# Minibinder recognition of a GNAT acetyltransferase

The target is a GNAT family acetyltransferase from Pediococcus damnosus.

Target sequence: MKNLQTKNYELHFPVQSDVDILFRYRSNIEIAHSEGRIPDKSRQETAKFLTQLLSKIDAGIVNYWLISDHTKNHLGGISIWGFNQEKTEAEVGYDILPKFQGKGVISEVFPEIEQYAFTVLKLQKLSVYTSKIDILSQHILRKNHYRLIEHWIEKNLKGEPTDMFHFAKTIEEYQK

Starting binder sequence: DLEQLILYRKLLAEALYIAKYSKDPDKELVAIQKIAKERPSPSKGALEIKRAFLRKLRKVRKQVPFGNN

Modelled complex:
């Protein structure tokens, strides 16, 4: 896994010394709730998570980048994960800290991650799951010519019905 | 399609057990995904049941890689 960059952002793979950055994110109750997880209660819990994440990166189970700007603010993370057994399909997940949402971070970063997925990882299919209310993600996906291949309704953490979308692009569609 | 519902409920229970107790949950959950994807769906109802299972399995797998509990 390699560090990546865009005009305004750096994408770096995590190292063990990133624990404090990750703890700030993972201990935030509102962020954890929005992601459907329990917030970390201590730096030690985050360190354990980071150790497991680094092991999974080394094993090729996940690719994960921390996103920072040129002033070294941590903005969030983006990943390629959920590989099938043949390693021909995976999905992109991302999370941006609320303070930095709506500023075009993912719009700028996503094409670089897509290029890595198709040209370095040699995937045949790349997927993104999002909800109907996530207008910005849908805009990014449609702008990048992802097709909606499945739609269903499920309950969110609050028990509310939520429309879920599965967008996908194939290597053939990426190559036009 | 009662037989299909029973089958995929059992596979989901197995996936949840693997996520909690396995020493290599990532590999084992991928194997379950492959089994489900390769299993034929004899009807439209069976296909819809399989798709619902795969969505649930995805959520189980998401918990394993990133500590989503």

All structures and binding effects described here are computational predictions, not experimental measurements.

## Helix 3 and the C-terminal tail

The first design carries the replacement Arg58→Asp, and predicted affinity decreases sharply. In the parent, the starting binder, Arg58 extends from helix 3 to form a salt bridge with the target's Glu91 and rest against its Tyr129. Aspartate is much shorter and would present a negative charge to that glutamate. The variant cannot be placed on the target with confidence, so its contacts are unknown, but the loss of both reach and charge pairing is a likely cause.

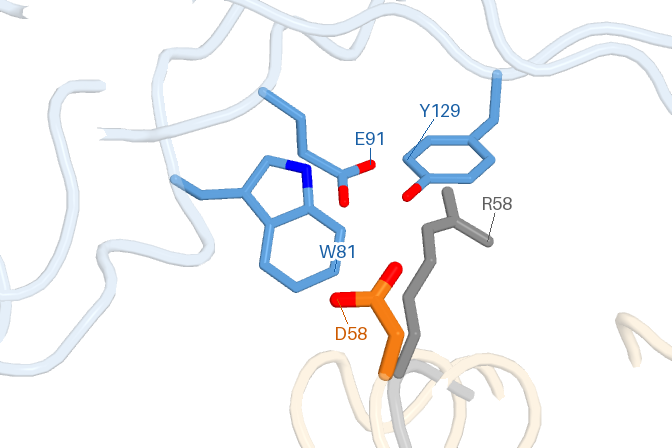
Arg58→Asp laid onto the parent's pose near target Trp81, Glu91 and Tyr129, with the old side chain gray, the new one orange and target residues blue. Here and below, any dashes link polar atoms that lie close in one sampled model; the text follows the consensus of the predictions, so the two can differ.

Val64→Asp/Asn68→Tyr comes out far behind in the prediction. In the parent, Val64 of helix 3 only grazes the target's Lys56, and Asn68 in the tail only brushes the target's Arg37. No reliable binding arrangement emerges for the variant. Such faint contacts do not explain so large a loss, and neither the new charge nor the new ring can be blamed individually.

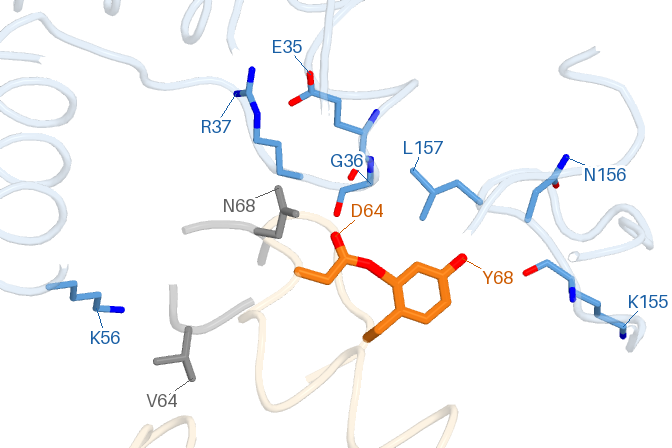
Val64→Asp/Asn68→Tyr laid onto the parent's pose, with target residues including Glu35, Arg37, Lys56 and Lys155.

With Arg55→Val/Asn68→Asp, predicted affinity decreases steeply, and the binder's position is again uncertain. Arg55 of helix 3 pairs with the target's Glu150 and lies against its Trp152, a setting suited to a long chain with a positive tip. Valine offers neither feature. That is a plausible explanation, although the simultaneous change in the tail may contribute. The starting binder remains the parent.

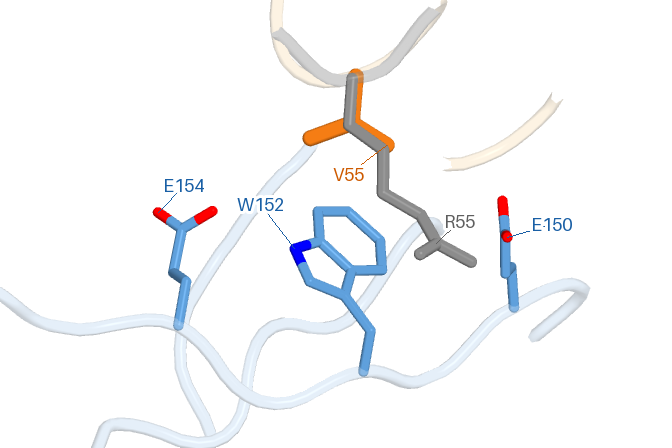
Arg55→Val laid onto the parent's pose beside target Glu150, Trp152 and Glu154.

## Helix 2 and the margins of the interface

Lys37→Arg comes out ahead in the prediction and becomes the parent. This helix 2 position forms a salt bridge with the target's Glu89 both before and after the replacement. Since the partner is the same, any advantage may lie in geometry: arginine reaches slightly farther, and its flat guanidinium group can engage both oxygens of a carboxylate.

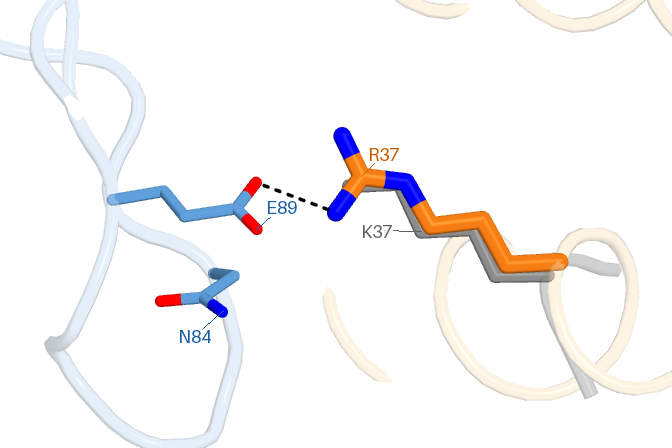
Lys37→Arg beside target Asn84 and Glu89.

Predicted affinity increases with Tyr21→His/Asp26→Glu, and both replacements are carried forward. Position 21, in helix 1, has no persistent contact with the target as either residue. Position 26, in helix 2, touches the target's Ile61 as either acid. The contacts therefore offer no explanation, and this design alone cannot divide the credit.

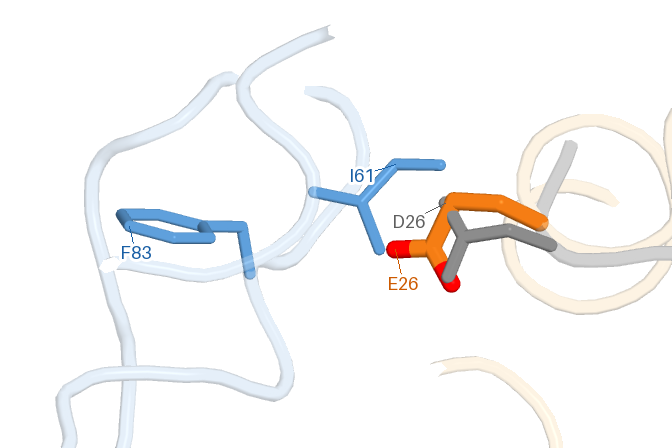
Asp26→Glu, one of the paired replacements, near target Ile61 and Phe83.

For Val64→Tyr, predicted affinity decreases. In the current parent, the backbone at position 64 makes a hydrogen bond to the target's Lys56. Tyrosine keeps that bond and also leans against the lysine, while the binder's Pro65 gains contact with the target's Trp81. These additions do not account for the loss, and they show that more contact need not mean a better design. Valine stays.

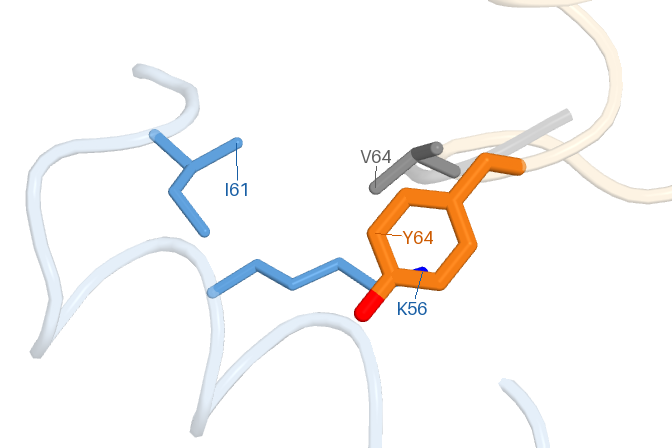
Val64→Tyr next to target Lys56 and Ile61.

Leu47→Glu leaves predicted affinity essentially unchanged. Neither side chain at this helix 3 position engages the target consistently. Elsewhere, the binder's Arg51 gains a salt bridge to the target's Glu150 and its Val64 meets the target's Ile61, but without net benefit, so the replacement is not kept.

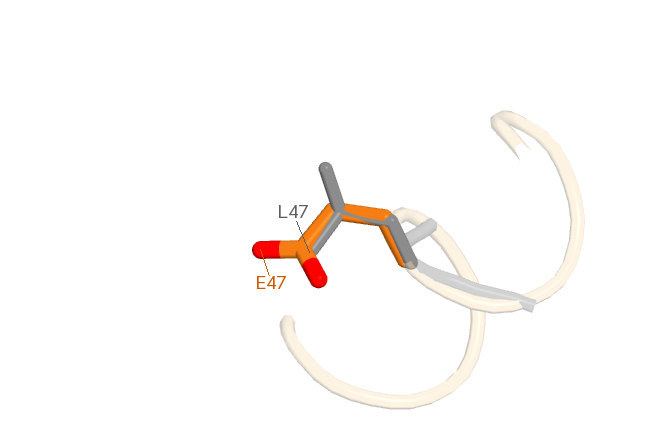
Leu47→Glu, with no target residue near enough to be drawn.

Ala31→Ser also finishes level with the parent in the prediction. Both of these small helix 2 side chains merely skim the target's Gln85. The added hydroxyl appears to find no useful partner, and alanine is retained.

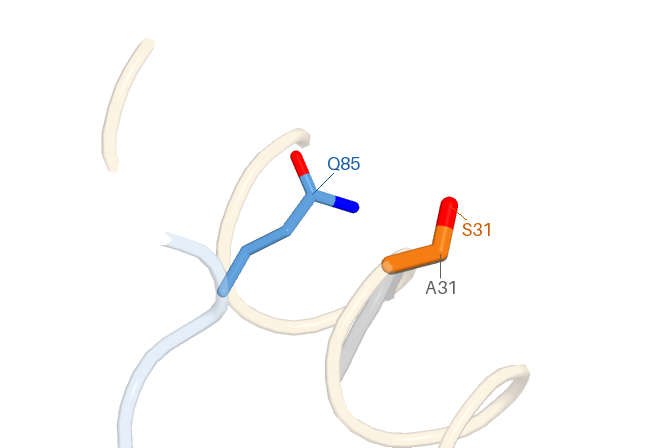
Ala31→Ser near target Gln85.

Glu26→Asp/Arg37→Lys, which restores two starting residues while keeping His21, comes out behind in the prediction. Position 26 still touches the target's Ile61, position 37 still pairs with its Glu89, and the binder's Pro65 picks up contact with target Trp81. The result agrees with the earlier preference for arginine at 37, though it does not separate the two reversions. The parent keeps Glu26 and Arg37.

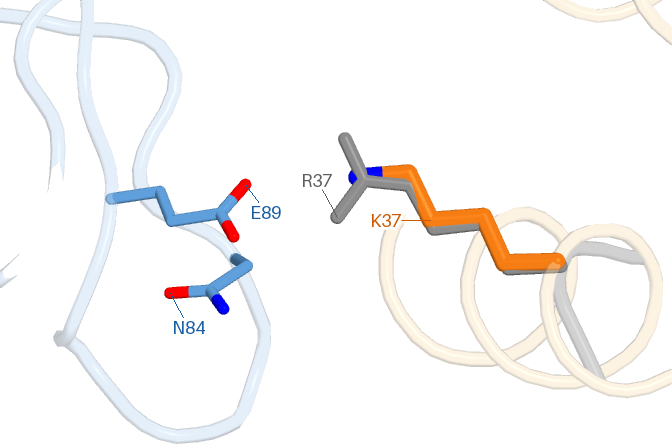
Arg37→Lys, one of the paired replacements, beside target Asn84 and Glu89.

## The nonpolar patch and the acidic side chains

With Pro65→Met, predicted affinity increases, and this design becomes the parent. Proline, near the end of helix 3, rests against only the target's Val62. Methionine spreads across the target's Lys56, Ile61, Val62 and Trp81. Its flexible, nonpolar chain probably covers this patch better than the compact ring, and removing proline also restores a backbone NH that could steady the helix.

The surroundings adjust as well. The binder's Lys62 meets target Glu35, the backbone of its Gly67 forms a hydrogen bond with target Arg26, and its Asn68 bonds to the backbone of target Ile38, while its Arg58 loses contact with target Trp81. Some of the gain may thus come from a better seated tail.

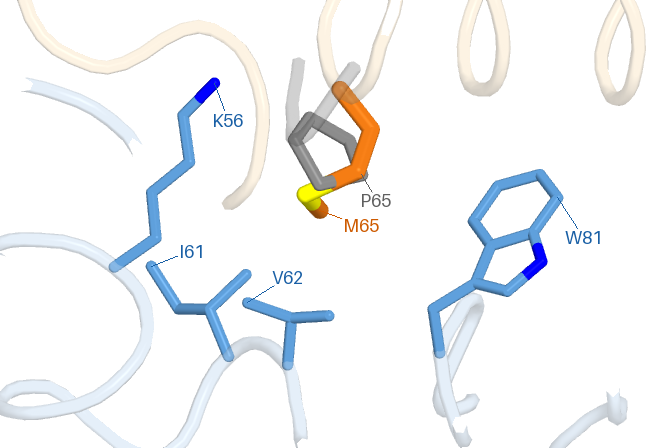
Pro65→Met among target Lys56, Ile61, Val62 and Trp81.

Lys34→Val/Lys59→Leu falls far behind in the prediction. In the parent, Lys34 of helix 2 lies along the target's Gln85 and pairs with its Glu86, whereas valine keeps no lasting contact. On helix 3, Leu59 still touches the target's Glu154 but cannot make the salt bridge that lysine did. The bridge from binder Arg37 to target Glu89 also disappears, and a new one from binder Arg51 to target Glu150 does not compensate. Removing positive charge opposite these acids probably drives the loss, but each lysine's share is unknown.

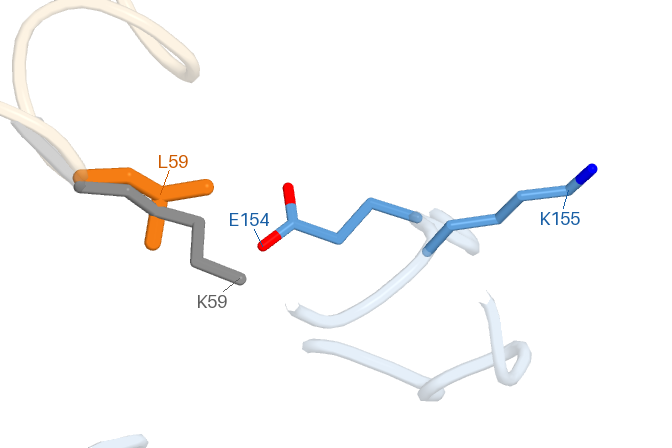
Lys59→Leu, one of the paired replacements, beside target Glu154 and Lys155.

## The chain end and the flanks of the site

Asn69→Gln has no appreciable effect on predicted affinity. The binder's terminal asparagine rests against the target's Lys48, while the longer glutamine just brushes its Gln52. The asparagine's contact thus seems dispensable, but nothing is gained and the parent stands.

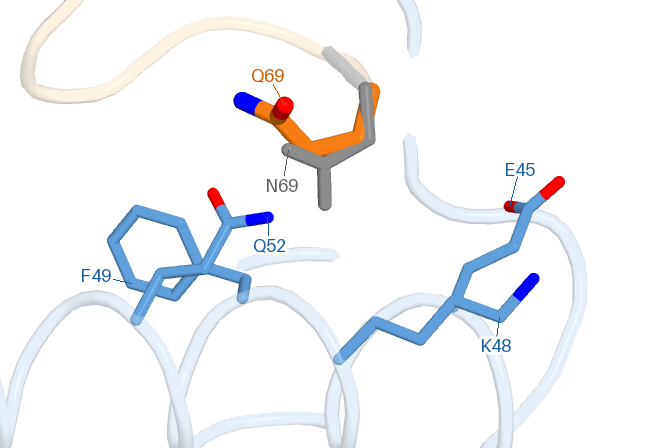
Asn69→Gln near target Glu45, Lys48, Phe49 and Gln52.

Glu26→Asp, now made alone, is about even with the parent in the prediction and is not adopted. Either acid touches the target's Ile61, and the binder's Met65 gains a backbone hydrogen bond to target Lys56. Side-chain length at 26 appears to matter little. By inference, the earlier paired gain may owe more to His21, and the paired loss more to Lys37, although those designs lacked Met65.

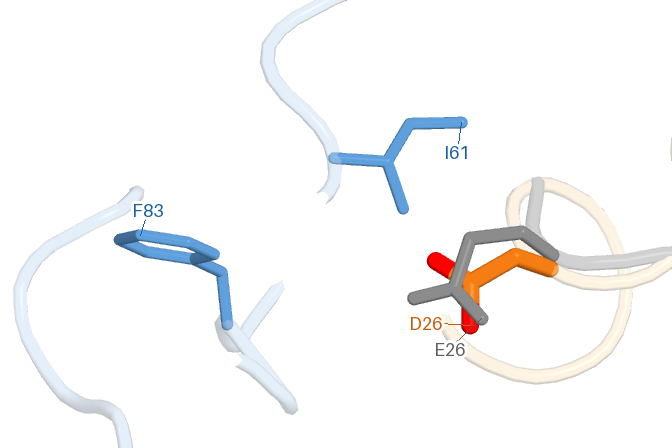
Glu26→Asp near target Ile61 and Phe83.

A large decrease in predicted affinity follows Lys34→Tyr/Asn69→Trp. Neither aromatic side chain settles against the target, so position 34 gives up target Gln85 and Glu86, and position 69 gives up target Lys48. More of helix 2 lets go too: the binder's Glu26, Val30 and Arg37 lose the target's Ile61, Gln85 and Glu89, respectively. Only a contact between binder Tyr17 and target Gln85 is gained. Both designs lacking Lys34 also lose the Arg37 bridge, suggesting that this lysine helps hold helix 2 in place, though neither changes it alone.

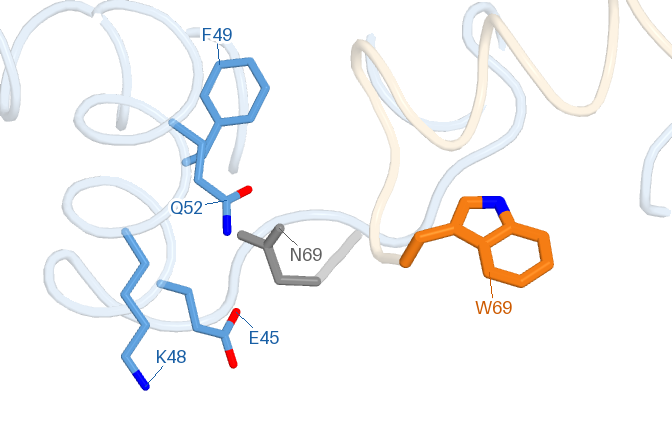
Asn69→Trp, one of the paired replacements, near target Glu45, Lys48, Phe49 and Gln52.

His21→Tyr/Met65→Pro comes out behind in the prediction, so His21 and Met65 stay. Position 21 again lies clear of the target. Proline touches the target's Ile61 and Val62 but does not reach its Lys56 or Trp81. The binder's Arg58 regains target Trp81, but its Lys59 no longer rests against target Glu154, its Lys62 leaves target Glu35, and its Phe66 loses a backbone hydrogen bond to target Arg26. This fits the advantage seen for methionine alone, without excluding a part for position 21.

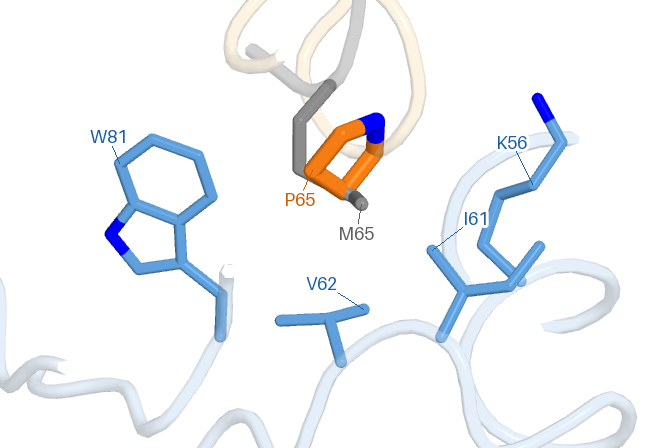
Met65→Pro, one of the paired replacements, among target Lys56, Ile61, Val62 and Trp81.

Under Arg55→Lys, predicted affinity holds steady, and the parent is kept. Lysine preserves both the salt bridge to the target's Glu150 and the contact with its Trp152, while the binder's Lys59 adds a hydrogen bond to the backbone of target Lys155. Set beside the valine design, this suggests that position 55 calls for length and positive charge, which either basic residue supplies.

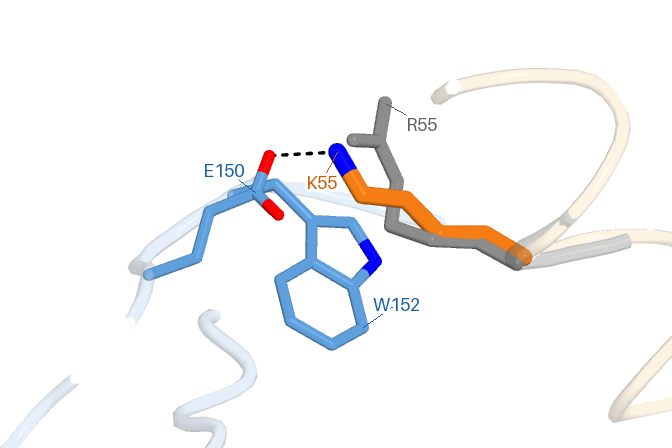
Arg55→Lys beside target Glu150 and Trp152.

## What the target asks of a binder

The best design overall carries Tyr21→His/Asp26→Glu/Lys37→Arg/Pro65→Met. It comes out far ahead of the starting binder in the prediction, and its interface is modelled with confidence.

Final binder sequence: DLEQLILYRKLLAEALYIAKHSKDPEKELVAIQKIARERPSPSKGALEIKRAFLRKLRKVRKQVMFGNN

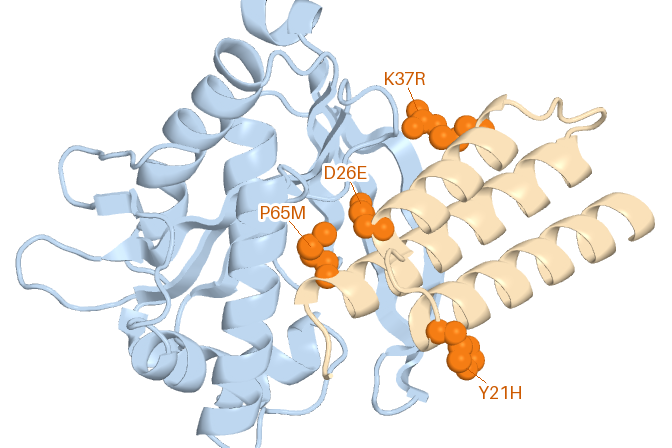
The whole final complex, with the target pale blue, the binder pale orange and the side chains that differ from the start shown as orange spheres.

The predictions favor long, positive side chains opposite the target's glutamates. On helix 2, binder Lys34 and Arg37 meet target Glu86 and Glu89. On helix 3, binder Arg55, Arg58 and Lys59 meet target Glu150, Glu91 and Glu154. Arginine is preferred at 37, while lysine serves about as well at 55. The support for Lys34 and Lys59 comes from paired replacements.

They also favor a flexible, nonpolar side chain at 65, where methionine covers the target's Ile61, Val62 and Trp81. Next to it, binder Phe66 sits against target Phe49, Tyr64 and Trp81, and binder Arg61 bonds to the backbone of target Phe83, though neither is tested by replacement. The small changes tried at binder positions 26, 31 and 69 make little difference alone, as does glutamate at 47, and any benefit of His21 remains unexplained.

The predictions weigh against an acid at 58, uncharged residues in place of the salt-bridging ones, tyrosine at 64 and proline at 65. Added bulk or extra contacts are not enough in themselves: the favored binder keeps its charges paired and fills the nonpolar patch beside the target's Trp81.